Side-chain replacements in an antibody Fv directed at ribosomal protein bS6

The target was small ribosomal subunit protein bS6 of Campylobacter jejuni.

Target sequence: MKHYEVLFILKPTLTEEEVNTKLEFVKEVLTKNSAEIETVVPMGTRKLAYKIKKYERGTYFVIYFKAPTNLIAELERVLRITEEVIRFLIVKYENKKEIAAWEKLSHGIKQSKKEIKPLDAPEIQ

Starting Fv, numbered sequentially along each chain: VH: QVQLVQSGAEVKKPGASVKVSCKAFGYNIRYTTIHWVRQAPGQGLEWVGWIDVPFGETKYAQKFQGRVTMTRDTSISTAYMELSRLRSDDTAVYYCARSGLSPDSNALDVWGQGTMVTVSS VL: DIQMTQSPSSVSASVGDRVTIACRASQDISNDLNWYQQRPGKAPQLLIYAADNLESGVPSRFSGSGSGTDFTLTINSLQPEDFATYYCQQEYDERFTFGGGTKLEIK

A model of the two together, with the target as the first chain:
Amino acid sequence: MKHYEVLFILKPTLTEEEVNTKLEFVKEVLTKNSAEIETVVPMGTRKLAYKIKKYERGTYFVIYFKAPTNLIAELERVLRITEEVIRFLIVKYENKKEIAAWEKLSHGIKQSKKEIKPLDAPEIQ
Amino acid sequence: QVQLVQSGAEVKKPGASVKVSCKAFGYNIRYTTIHWVRQAPGQGLEWVGWIDVPFGETKYAQKFQGRVTMTRDTSISTAYMELSRLRSDDTAVYYCARSGLSPDSNALDVWGQGTMVTVSS
Amino acid sequence: DIQMTQSPSSVSASVGDRVTIACRASQDISNDLNWYQQRPGKAPQLLIYAADNLESGVPSRFSGSGSGTDFTLTINSLQPEDFATYYCQQEYDERFTFGGGTKLEIK
């Protein structure tokens, strides 16, 4: 099990429900492939430093997780083909200094002050 | 509290290179863009370029293309600017500054203290 | 590159005065204009972003206005700490550019 971070950016045009659906989809890809999710950090919708796929804004998420190395190819494949994901980055933390930084980052930002909250579904099933 | 802390003053000869560091405290540098802005003595602010920390993409002002390289090491929360083939008119204070944590702008909301780079024979 | 022209290059004023500083872009930059204050010997500090939004902690005597090509920074009722140099900066292009600065001096 290695220490990882994935940053992914969703289209800014998604509703809160669509955002939550995509977040849960990514989390499911991780858990179905033996990953252990440590922290999910919603970072909100933000103005981009440069345009990505003609979008000027994006909705950011970071997930800190531990996983077997063979998961990463599948995660990368899935993120690449998911249209709602406009960009992503997977980071591996390998040496003792990096793992210590991972521990600090994953625990120090578990609770952001203003997180995006999922809107409950408008329909009662 | 959020802070950017830069490396100390440098004295260089013409033709040399300088590498200035910018270390972030109190936030995760990976989710931001780090800009470099210089100010020659008695002069105004001049934008040098930025590095998009998460993806490593860079954009440089045209006058610095081919002489400047911006890098980062997210494991130590540090961004770098290296300027090569120094000339006397590169003598300036070099600031780092961040953007990318505001939903509405890429304004430079936190600045380092500046690094004086002096280029003289 | 987008050129930013500030005027005046310097202005003398007294405590309590109202001062207006202009910034003009060489093309339409929408509201992608920021203002910075730099006190002598200090790093710049953000005052105004997106043309008219005050940064947190900035006194309400500062205001920004404008869009397109013409922008203004206004300081109502000058205080001693406001004597500094002011810069505009555009973020419309990925390559940022600053204005030449306006030095505000005590009369």

All structures and outcomes described here were computed, and no affinity was measured.

Introduced into the starting design, which was the first parent, VH N106H produced no net change in predicted binding. Histidine kept the hydrogen bond to the backbone of target L48, added one to that of K47, and rested against K47 and A49. The pose shifted, however, and contacts lost by VH N28 and R30 may have offset the additions.

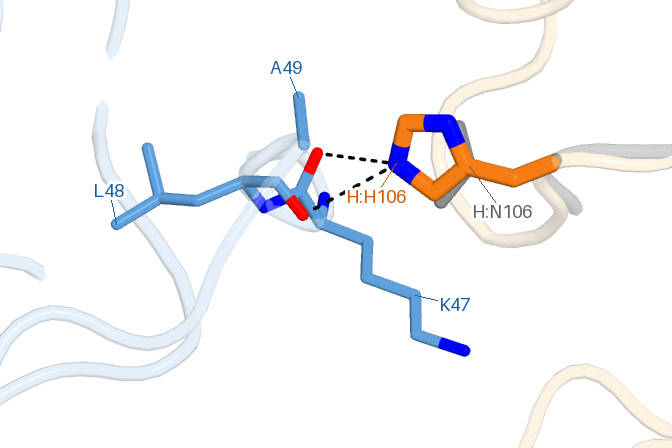
VH N106H near target K47, L48 and A49 (blue), with the old side chain gray, the new one orange and the old binder overlaid on the new pose. Here and below, any dashes link polar atoms that lie close in one sampled model; the text counts only contacts that most of the models share.

VH D52N left the predicted hold on the target looser than the parent's. The amide still lay against target Y50 but lacked the aspartate's hydrogen bond, while VH P54 and F55 lost contact with target L7. The cost may have come from this disturbance of neighboring hydrophobic packing.

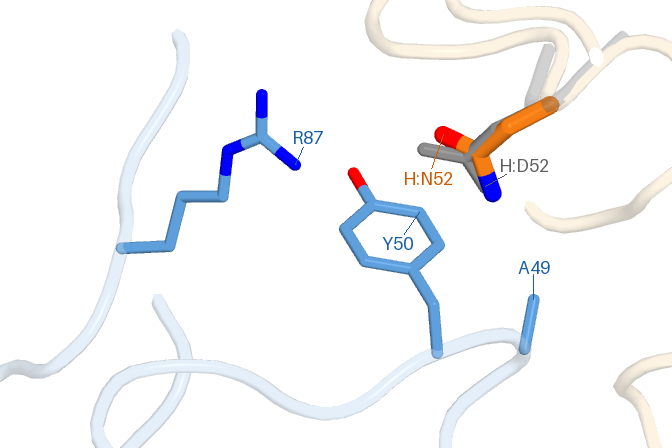
VH D52N with target A49, Y50 and R87.

Taken on its own, VL E94H appeared to disfavor modelled binding. Glutamate had leaned on target Y50, whereas histidine found no steady partner, and hydrogen bonds from VH N28 and R30 also disappeared. The VL contact may have helped to seat the whole Fv.

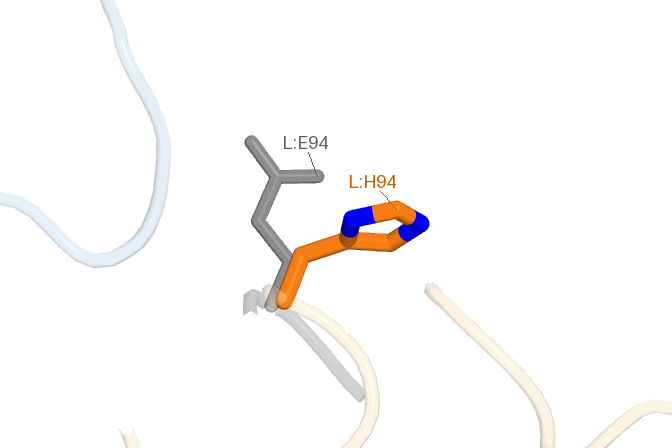
VL E94H, overlaid on the new pose, with no target residue close enough to draw.

The VH P103D replacement seemed to do nothing for predicted affinity. Aspartate retained the main-chain hydrogen bond to target R57 but gave up the one to K47. New contacts elsewhere, including a bond from the VH Y31 backbone to target R46, perhaps balanced the loss.

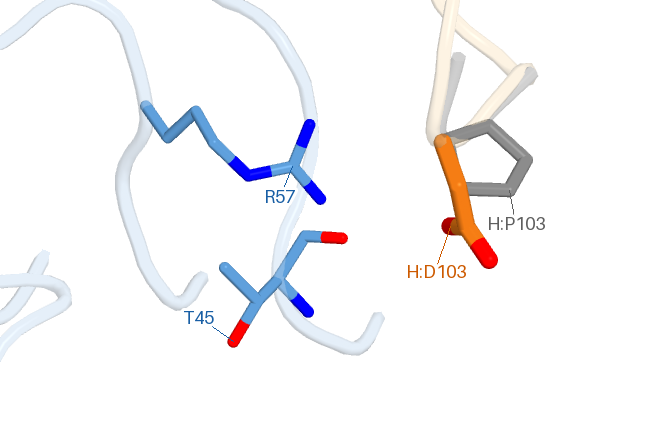
VH P103D, overlaid on the new pose, with target T45 and R57.

VH N28Y made for a slightly better predicted binder, and this variant became the parent. In a shifted pose, tyrosine stayed against target L105 and exchanged a hydrogen bond to Y64 for bonds to E5 and Y93. Its larger nonpolar surface plausibly suited the leucine, which lay on a target helix.

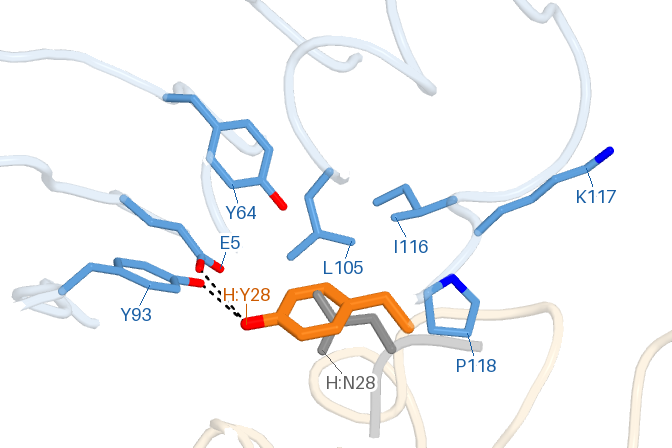
VH N28Y with target E5, Y64, Y93 and L105.

What VH D104Y did to computed binding was essentially nothing, and the parent was retained. This CDR-H3 position traded a salt bridge with target R57 for a hydrogen bond and packing with E123, near the target's C-terminus. The pose moved, and gains and losses apparently cancelled.

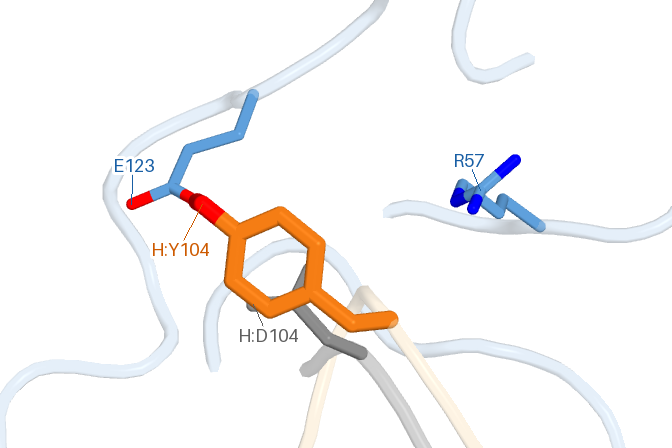
VH D104Y with target R57 and E123.

Placed in the same parent, VH D52L produced no net change in predicted binding and was set aside. Leucine could not hydrogen-bond to target Y50 and only grazed A49, Y50 and R87. The aspartate's bond thus seemed dispensable, although new contacts in the altered pose may have compensated.

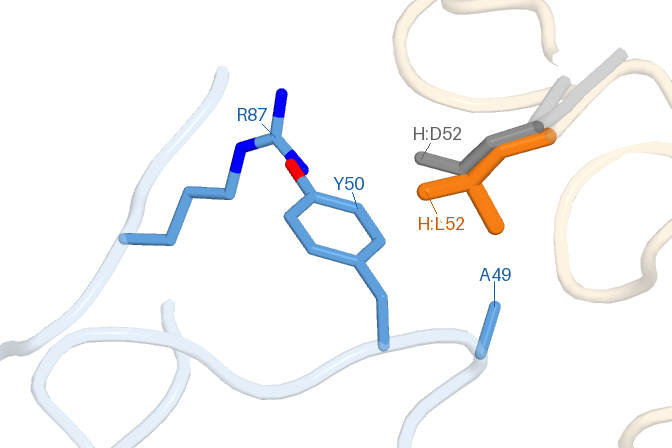
VH D52L with target A49, Y50 and R87.

VH P103E tightened the predicted hold and was carried forward. Glutamate kept the main-chain bond to target R57 and settled against T45, while VH S102 took over the backbone pairing with target K47. VH D104 lost its salt bridge to target R57. Since aspartate had brought no gain here, glutamate's extra reach probably mattered more than charge alone.

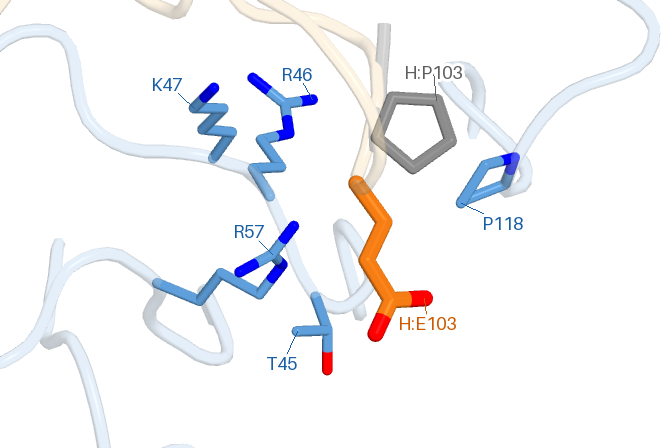
VH P103E with target T45, R46, K47 and R57.

By itself, VL E55Y probably disfavored predicted binding, and it was not kept. Neither side chain at this CDR-L2 position made steady contact with the target. The pose changed and VH contacts were rearranged, but no local interaction explained the result.

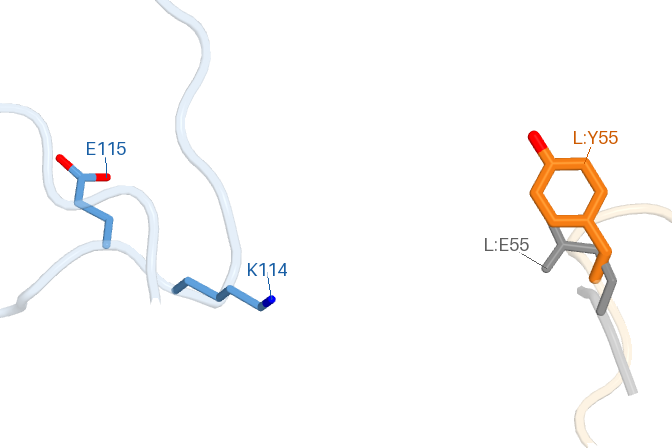
VL E55Y with target K114 and E115.

The VH E57L replacement seemed to hurt modelled binding. Leucine preserved the packing against target Y50 but could not form the salt bridge to R87, and the pose shifted. Nonpolar contact was apparently a poor substitute for a charge pair at this CDR-H2 position.

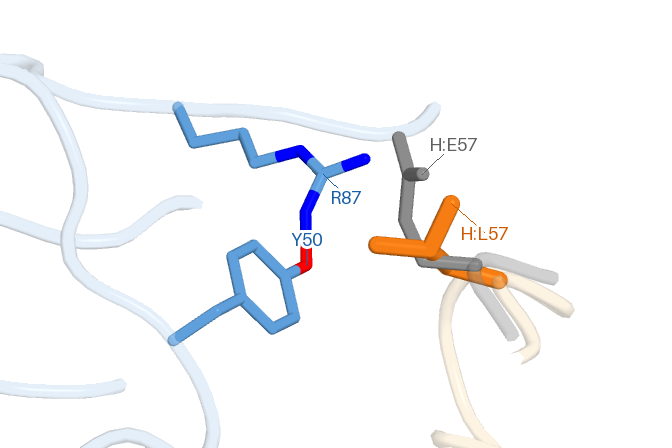
VH E57L with target Y50 and R87.

Tried again in the parent carrying VH E103, VH D104Y made for a better predicted binder and was adopted. Both residues only brushed target K47 and R57, but the pose moved and VH Y28 and Y31 reached target Q111. This time the aspartate had no salt bridge to surrender, which may explain why the same replacement fared differently.

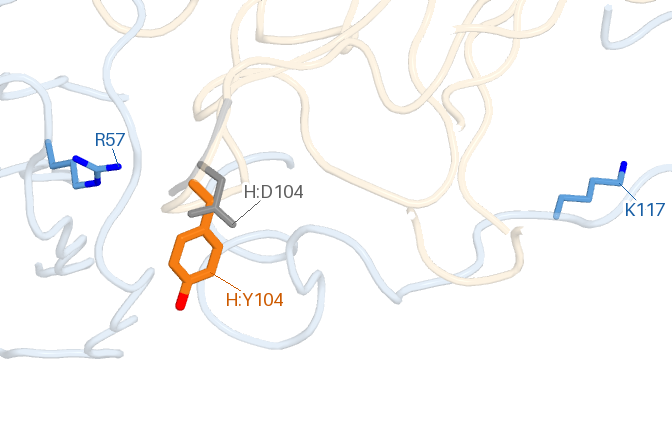
VH D104Y with target R57 and K117.

The effect of VH D52L, repeated in this new parent, was to improve predicted binding, and it too was kept. Leucine again gave up the hydrogen bond to target Y50 and made only glancing contacts, but VH E57 now bonded to that tyrosine. The handover may have satisfied Y50 while sparing the cost of desolvating an aspartate. Leucine's own contacts did not explain the gain.

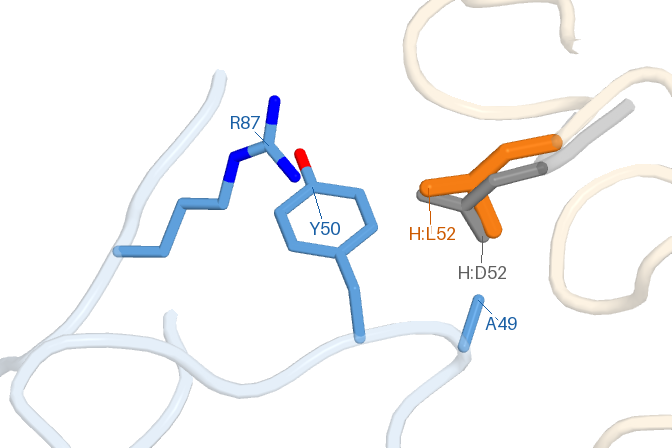
VH D52L in the later parent, with target A49, Y50 and R87.

Introduced next, VH G26E produced no net change in computed binding. Glycine had skimmed target I116 and P118, and glutamate merely skimmed L119. In the shifted pose VH Y27 gained contact with target L105 as VH Y28 lost it, suggesting an even exchange within CDR-H1.

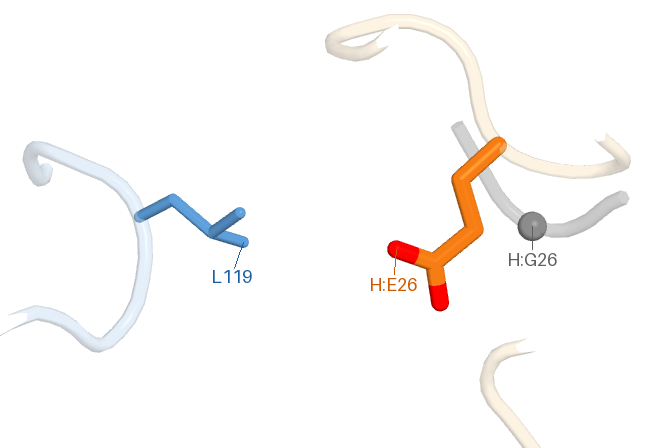
VH G26E, overlaid on the new pose, with target L119.

VH R30Y left the predicted hold slightly looser. Tyrosine still lay against target E5 and hydrogen-bonded to it, but arginine's salt bridge to E5 and bond to Y93 were gone, and VH Y31 lost its own contact with E5. A neutral donor seemed to replace the cation only in part.

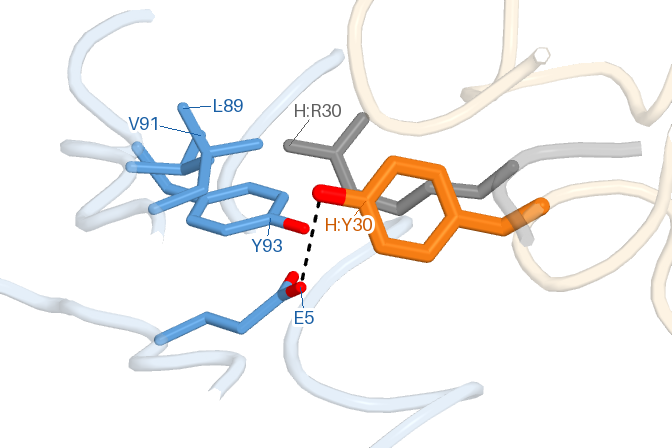
VH R30Y with target E5, L89, V91 and Y93.

Taken alone, VH G100D appeared to disfavor modelled binding strongly. Glycine had sat lightly against target R46. Aspartate formed a salt bridge with target K117, but in a changed pose that parted VH E103 from target T45 and VL E94 from target Y50. CDR-H3 may have needed glycine's small size or backbone freedom more than another charge pair.

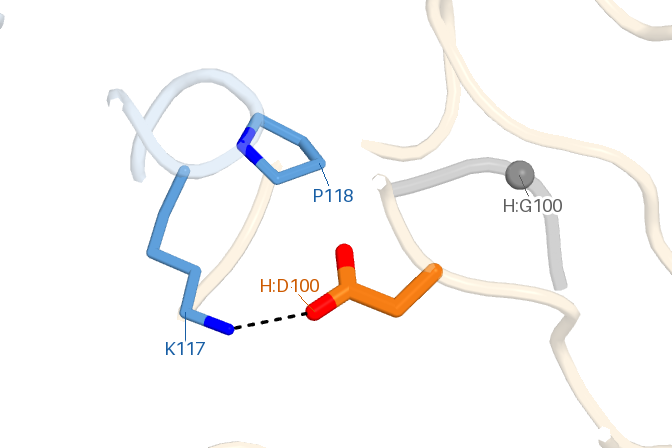
VH G100D, overlaid on the new pose, with target K117 and P118.

The VH F55V replacement seemed to hurt predicted binding badly. Phenylalanine had spanned L7, R87 and L89 on the target's strands, whereas valine reached only L89, and the pose shifted. The short, branched side chain was presumably unable to cover the patch, hydrophobic though it was.

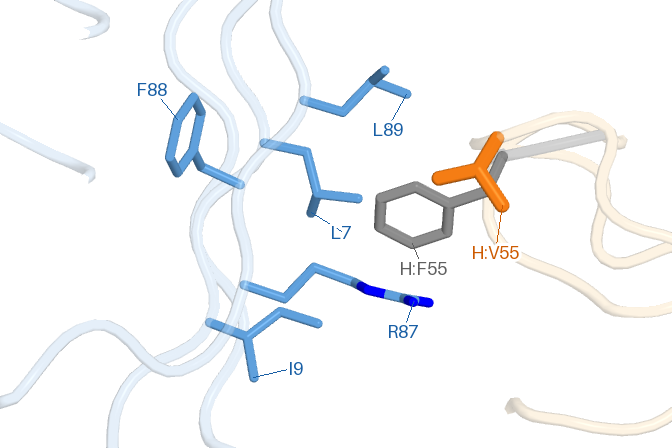
VH F55V with target L7, I9, R87, F88 and L89.

VH E57W made for a far worse predicted binder. Tryptophan lay against target Y50 and R87 but lost the hydrogen bond to the former and the salt bridge to the latter. As with leucine, removal of the carboxylate was the likely cost, and the ring's bulk may have added to it by displacing the Fv.

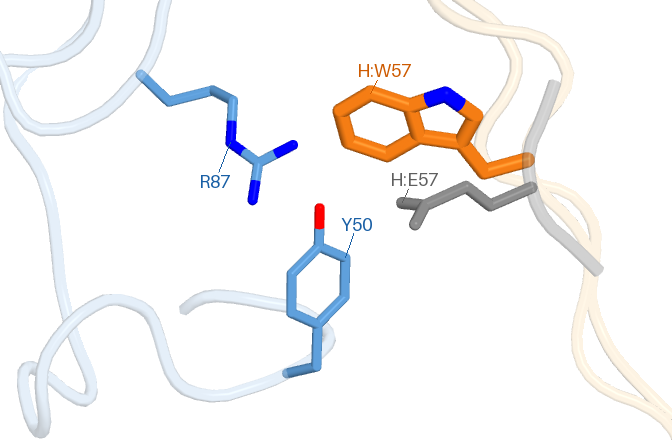
VH E57W with target Y50 and R87.

Relative to the parent, VH Y28M did essentially nothing to predicted binding. Methionine kept the contact with target L105, the only one tyrosine still made in this parent, and added I109, L119 and D120 in a shifted pose. This suggested that nonpolar bulk served here without a hydroxyl, and that extra contacts need not bring a gain.

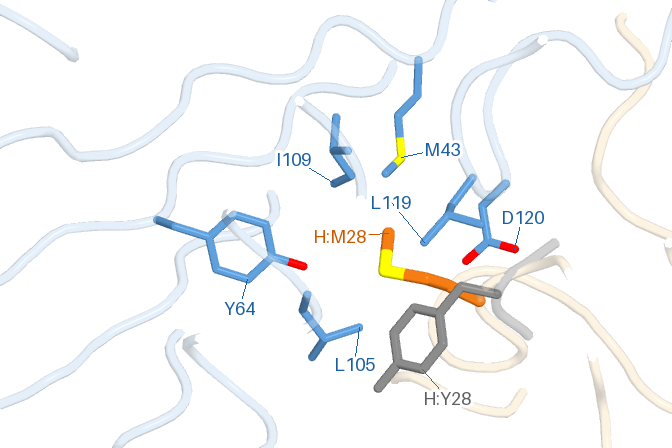
VH Y28M with target L105, I109, L119 and D120.

The best design therefore carried VH N28Y, D52L, P103E and D104Y, with VL unchanged. It was predicted to bind far better than the starting design, and its interface was modelled with confidence.

Final design: VH: QVQLVQSGAEVKKPGASVKVSCKAFGYYIRYTTIHWVRQAPGQGLEWVGWILVPFGETKYAQKFQGRVTMTRDTSISTAYMELSRLRSDDTAVYYCARSGLSEYSNALDVWGQGTMVTVSS VL: DIQMTQSPSSVSASVGDRVTIACRASQDISNDLNWYQQRPGKAPQLLIYAADNLESGVPSRFSGSGSGTDFTLTINSLQPEDFATYYCQQEYDERFTFGGGTKLEIK

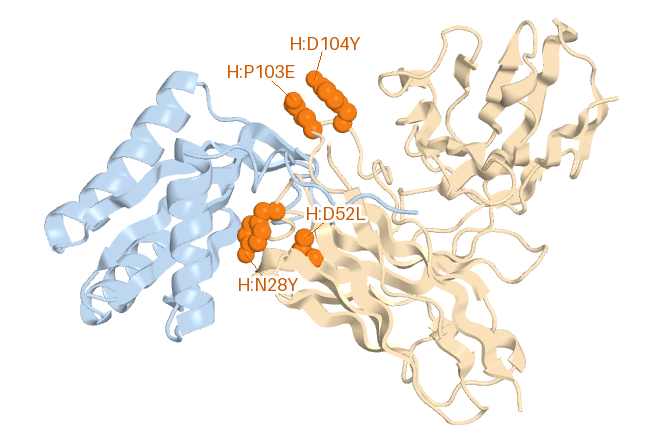
The final complex, with the target pale blue, the binder pale orange and the replaced side chains as orange spheres.

The predictions favored a binder that covered the target's strands with aromatic side chains and paired the surrounding charges. VH F55 supplied a large ring over target L7, R87 and L89, VH E57 a carboxylate for target R87 and Y50, and VH R30, less critically, a cation for target E5. Glycine was preferred at VH 100 and glutamate at VL 94. Other contacts persisted but went untested: VH Y31 on target M43 and V62, VH W50 on target Y50, and the salt bridges from VL D32 and E91 to target K47.

Predicted gains came from a large, mostly nonpolar residue at VH 28 beside target L105, and from a glutamate at VH 103 long enough to reach target T45. Tyrosine at VH 104 and leucine at VH 52 helped only once other replacements were in place. The predictions argued against shrinking VH F55, exchanging the charges of VH E57 or R30 for neutral bulk, and placing aspartate at VH 100, asparagine at VH 52 or histidine at VL 94. New contacts with the target's C-terminal tail did not make up for losses at the center of the site.